Our target is a bacterial DUF4286 domain-containing protein: MTKLFVMAAPILPGQTERWQRFLNTLNGEKSNEYKASREKLEVRERVFFQHTPQGDMVIVTFEGNDPESALTRFAQGRDAFTQWFLDEVKAIHGLDLTSPPRELMPELYADTGEVHASTY

We start from this nanobody, numbered sequentially along its chain rather than by an antibody scheme: QVQLVESGGGLVQPGGSLRLSCAASGFPSGEFAKYNMGWFRQAPGQGLEAVAAILASDGKGYYADSVKGRFTISRDNSKNTLYLQMNSLRAEDTAVYYCAAQKGSYFGYRGLMDYWGQGTLVTVSS

Predicted structure:
Amino acid sequence: MTKLFVMAAPILPGQTERWQRFLNTLNGEKSNEYKASREKLEVRERVFFQHTPQGDMVIVTFEGNDPESALTRFAQGRDAFTQWFLDEVKAIHGLDLTSPPRELMPELYADTGEVHASTY
Amino acid sequence: QVQLVESGGGLVQPGGSLRLSCAASGFPSGEFAKYNMGWFRQAPGQGLEAVAAILASDGKGYYADSVKGRFTISRDNSKNTLYLQMNSLRAEDTAVYYCAAQKGSYFGYRGLMDYWGQGTLVTVSS
């Protein structure tokens, strides 16, 4: 059964341009490392950006069999890509992913279940 | 009960300087140092903007682009006080400035702050 983990992480004052460069690097120069990292964790990651009157917000989703444990396993990695990723997350959000605050983890309130394609 | 009280606002001419203080009371001994602290502002007719933050974990200041290079955030954990030094003030800096505190590893989103001050008015006008 595929599960979904969601985190909504504010960007620190003045760090939105750094976040943009971080995402450009993930989609370009480090895209192979990024994809390999998430394949090893057995999650599909999606990243969303929202500009709001209260500040800039990044929403990250992990989808897989055990996405919460995947975040923990990622945060304990010692390889160069993981360490770089963790450093950028701290600089942009102030977040320590080894102890993510519960306040950034939205509760699930409704789920219509899997969508089944019509057979013919 | 934790209370945050801002002071140091007032009327100043463009190019001038002000120093805001935020005195925290009601924190158990040593607990103030564990909070991320920062300043938000609200200009007339505008939404609330995060201006500057100082993280408990590293003591580093983070600044909105509109104030970077002109404002300096600092704190004195022995006095449970947060400061904002505002230099080279401009008319667009006119706003009510609020002190805010959040215990965690983030800052910058109004709806997630644990404590708020009542605000101090800064008016920059010739």

The site is mostly loops, with a little strand. The binder's CDR2 rests against target L12, P13 and Q15. Its CDR3 covers target P10, Q54 and M57, and reaches across to L95, P101, E103 and L104. Every structure and binding outcome we discuss is a computational prediction, not a measurement.

## Variant 1: Y62F and G108M

We begin with Y62F in CDR2 and G108M in CDR3, and get a far poorer predicted binder. At the start, binder Y62 lies against target L12 and Q15, while G108 grazes target P10, I11, Q54 and G55. The variant cannot be placed reliably, so we have no new contacts to inspect. Methionine may be too large for the glycine's space, but the missing tyrosine hydroxyl could matter too.

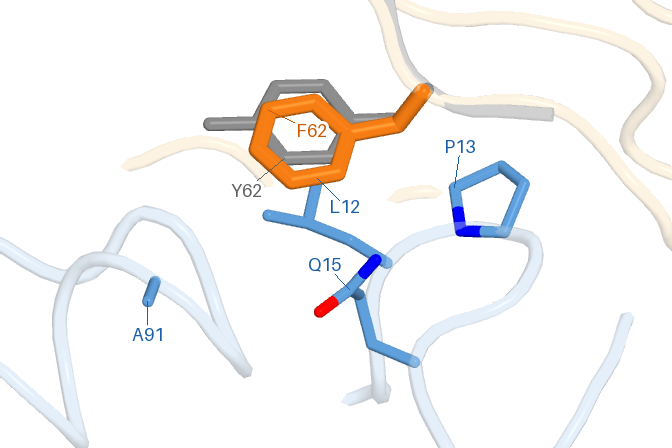
Binder Y62F, with the old side chain in gray, the new one in orange, and target L12, P13, Q15 and A91 in blue. These views use one predicted model apiece and draw its polar contacts as dashes; the description keeps to bonds found in a majority of the models.

## Variant 2: Y62T and G108M

Pairing Y62T with G108M also underperforms badly in silico, again without a dependable pose. Threonine offers target L12 much less surface than a ring does. The methionine common to both variants is a suspect, though neither isolates it.

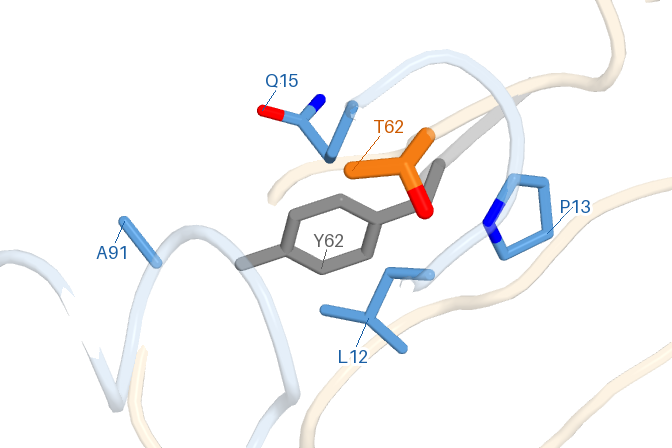
Binder Y62T beside target L12, P13, Q15 and A91.

## Variant 3: D58L and Y106N

With D58L in CDR2 and Y106N in CDR3, predicted binding is sharply reduced. Binder D58 only brushes target K90, whereas Y106 nestles among target P10, P101, E103 and L104. No trustworthy complex emerges. Aromatic rings suit proline and leucine surfaces, so exchanging one for a small amide seems the likelier cause.

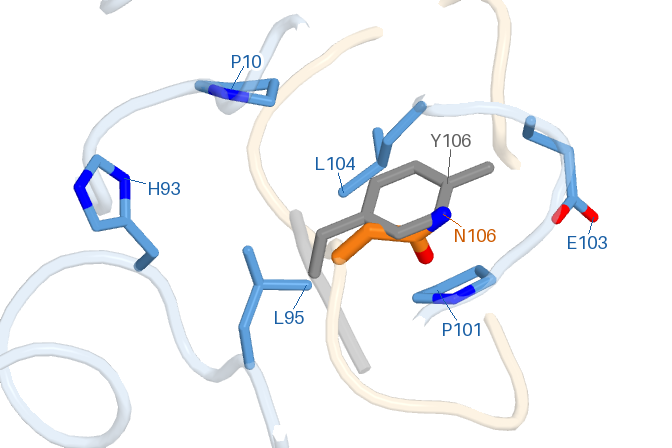
Binder Y106N with target residues including P10, P101, E103 and L104.

## Variant 4: D58S and Y106N

Now take D58S with Y106N: the result is far inferior by the score, and its placement is uncertain. Small, polar serine fares like hydrophobic leucine at binder position 58. That points toward the lost ring, although both variants also remove a negative charge near target K90.

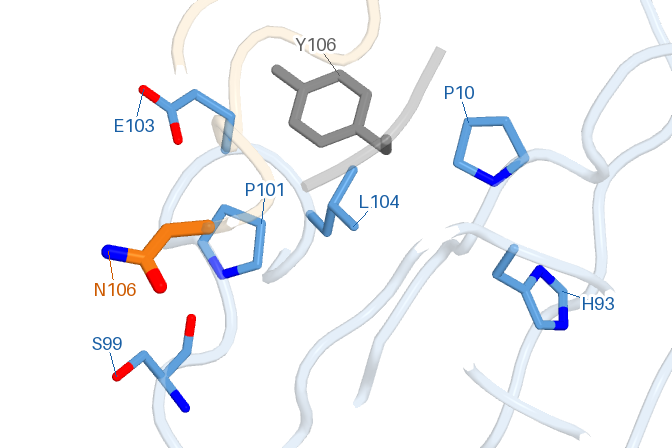
Binder Y106N, overlaid on the earlier design's pose, near target P10, P101, E103 and L104.

## Variant 5: Y62E and S105R

Y62E together with S105R in CDR3 is expected to reduce affinity greatly. Binder S105 sits against target L95, their backbones joined by a hydrogen bond. Arginine might crowd that loop, while glutamate would put a charge beside the target's nonpolar L12. Without a credible pose, we cannot separate these ideas. The starting design remains the current lead.

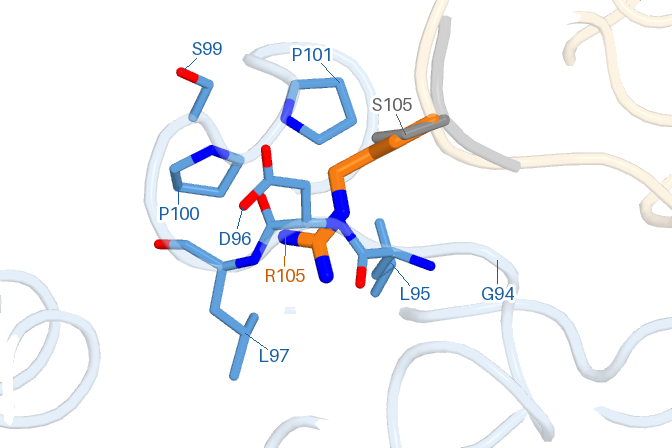
Binder S105R, superimposed on the earlier design's pose, near target G94, L95, D96 and P101.

## Variant 6: Y109L and R110P

Two neighboring CDR3 replacements, Y109L and R110P, give a better predicted binder. Leucine keeps the tyrosine's contacts with target P10, Q54 and M57 and adds G55. Proline leans on target Q54, as arginine did. Leucine may fit this patch more snugly, and proline may steady the loop, but the credit belongs to the pair. We carry both forward.

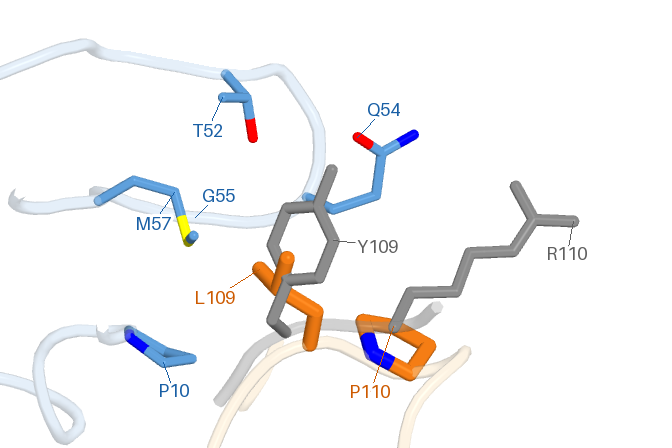
Binder Y109L and R110P with target P10, T52, Q54, G55 and M57.

## Variant 7: A33S

A33S in CDR1 leaves predicted binding essentially unchanged. Neither alanine nor serine makes persistent contact with the target, so the added hydroxyl presumably has little to offer. We keep alanine.

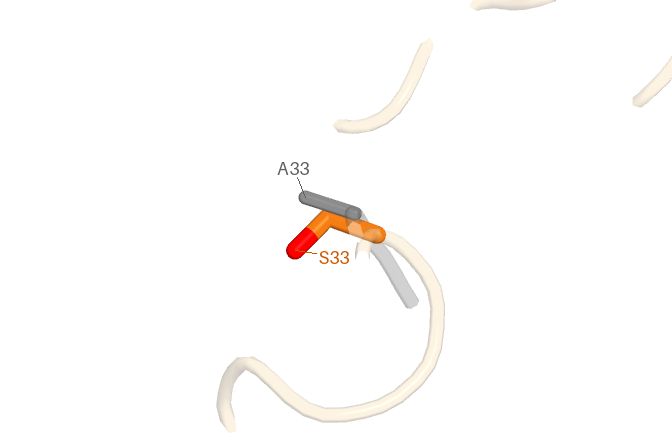
Binder A33S, with no target residue near enough to be drawn.

## Variant 8: L112Q

Back in CDR3, L112Q outperforms the current lead in silico. Leucine here only skims target P10 and L104; glutamine does likewise and also edges toward E103. A polar amide may be more comfortable beside that acid. Yet binder S105 loses its backbone hydrogen bond to target L95, so the contacts do not fully explain the gain. Q112 joins L109 and P110 in the current lead.

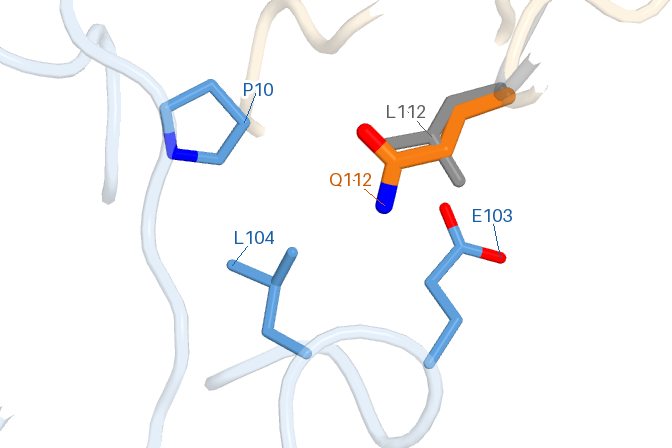
Binder L112Q beside target P10, E103 and L104.

## Variant 9: S57M

S57M in CDR2 comes out about level by the score. The binder's serine hydrogen-bonds to target K90, whereas methionine lies against K90 and G94. Elsewhere, binder Y106 loses its packing with target L95. The gains and losses may cancel, and the current lead stands.

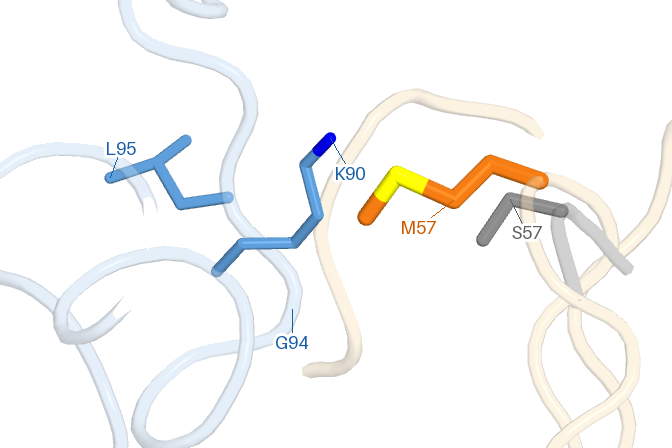
Binder S57M beside target K90, G94 and L95.

## Variant 10: G59N and S105T

Combining G59N in CDR2 with S105T in CDR3 makes no appreciable difference to predicted binding. Binder position 59 has no lasting target contact either way. At 105, threonine keeps serine's faint contacts with target G94, L95, D96, S99 and P101. Neither replacement is retained.

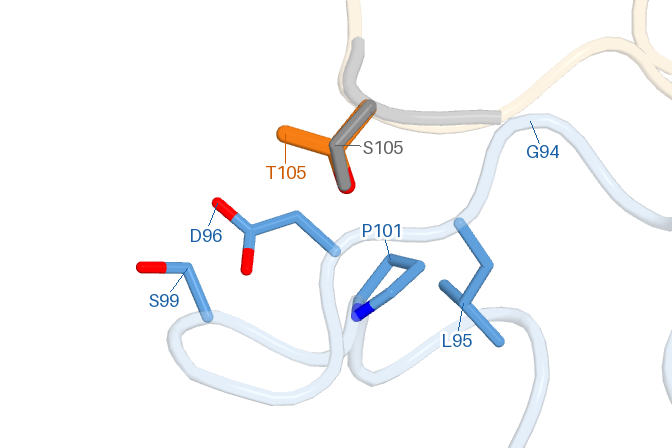
Binder S105T with target G94, L95, D96, S99 and P101.

## Variant 11: S57M and K103P

S57M, this time with K103P in CDR3, is expected to enhance affinity. Binder M57 trades serine's hydrogen bond to target K90 for packing against K90 and L95. Binder F107 gains contact with target P13, while Y106 again lets go of target L95.

Binder position 103 has no steady target contact as lysine or proline. Since S57M alone was neutral on this same background, we can infer that proline contributes, alone or together with methionine, perhaps by shaping CDR3. Both enter the current lead.

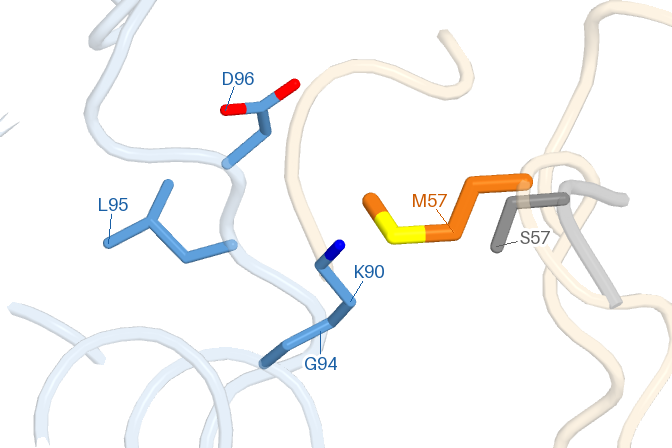
Binder S57M with target K90, G94, L95 and D96.

## Variant 12: P110R

Restoring arginine with P110R makes a far poorer predicted binder. Proline rests on target Q54; with arginine, no reliable arrangement is found. Remember that the starting design accommodated arginine here. The loop as it now stands may depend on proline's restricted backbone, and we keep P110.

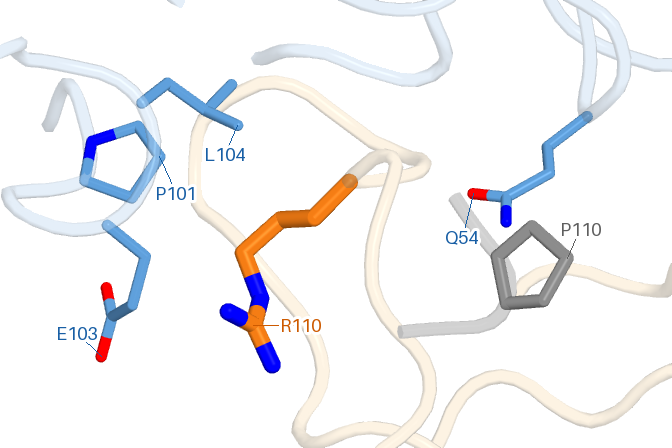
Binder P110R, overlaid on the earlier design's pose, with target Q54, P101, E103 and L104.

## Variant 13: Y62T

On its own, Y62T underperforms the current lead in silico. Threonine still meets target L12 and Q15, though probably less fully than the ring. Binder L55 gains contact with target G94, and binder M57 loses target L95. The setback is milder than in variant 2, hinting that G108M did harm there, although the backgrounds differ. Tyrosine stays.

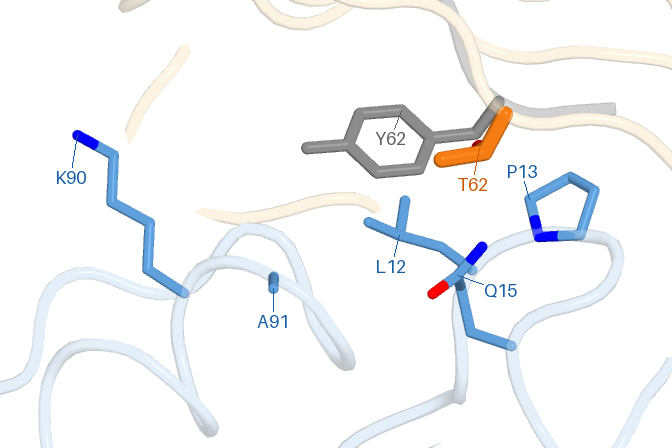
Binder Y62T with target L12, P13, Q15, K90 and A91.

## Variant 14: Y62W

With Y62W, predicted binding is greatly reduced. Tyrosine's fit against target L12 and Q15 gives way to a complex that cannot be modelled with confidence. Being aromatic is apparently not enough: tryptophan may be too bulky or unsuitably shaped. Again we keep tyrosine.

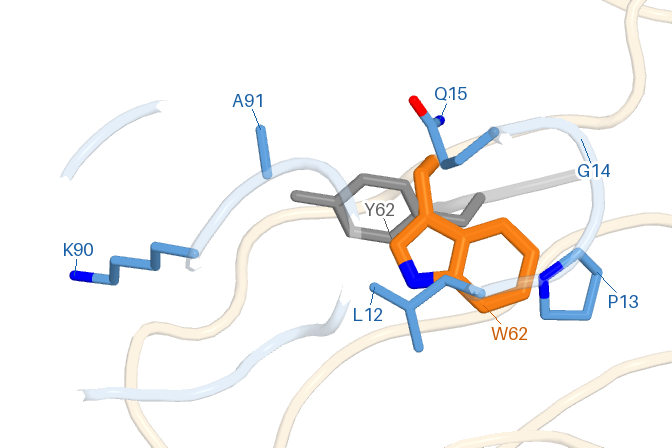
Binder Y62W with target residues including L12, P13, G14 and Q15.

## Variant 15: S105T

S105T alone performs about as well as the current lead in silico. Both side chains lightly brush target G94, L95 and P101. Binder F107 gains packing with target P10 and I11, and binder Q112 forms a hydrogen bond to the backbone of target E103. These extra contacts bring no clear predicted benefit, so serine stays.

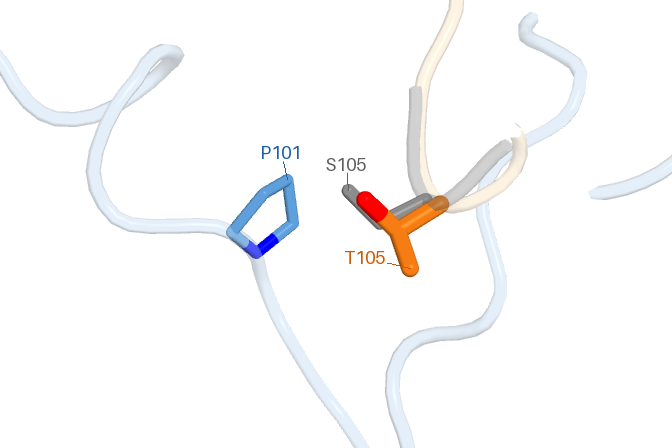
Binder S105T beside target P101.

## What the predictions favor

The best design overall is variant 11, carrying S57M, K103P, Y109L, R110P and L112Q: QVQLVESGGGLVQPGGSLRLSCAASGFPSGEFAKYNMGWFRQAPGQGLEAVAAILAMDGKGYYADSVKGRFTISRDNSKNTLYLQMNSLRAEDTAVYYCAAQPGSYFGLPGQMDYWGQGTLVTVSS

It is a far better predicted binder than the start, and its interface is modelled with moderate confidence.

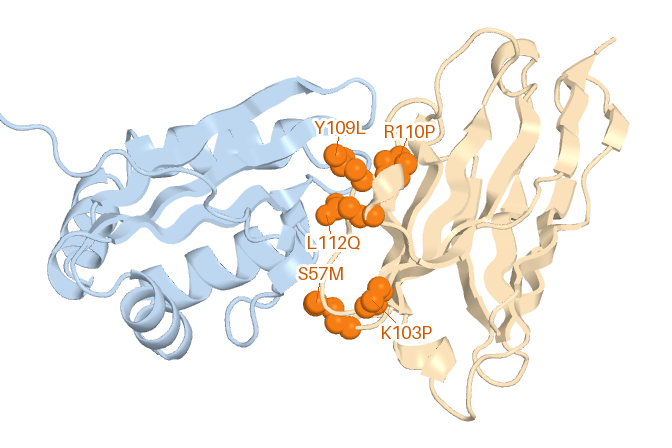
The final complex, with the target in pale blue, the binder in pale orange, and side chains that differ from the start as orange spheres.

So what does this target want? The predictions favor mostly nonpolar contact with its prolines and leucines. Binder A53, L55, Y62 and F107 cover target L12 and P13, while framework K68 hydrogen-bonds to the backbone of target G14. Tyrosine is preferred at binder position 62 over both threonine and tryptophan. It probably matters at 106 too, facing target P101, E103 and L104.

The predictions also favor leucine at binder 109, against target P10, G55 and M57, with proline at 110 against target Q54. Methionine at binder 57 suits target K90 and L95 when accompanied by proline at binder 103, and polar glutamine is preferred to leucine at the peripheral position 112.

They argue against returning arginine to binder position 110 in this loop. More tentatively, because these replacements only came in pairs, they advise against bulk at G108, a small polar residue at Y106, and charge at Y62 or S105.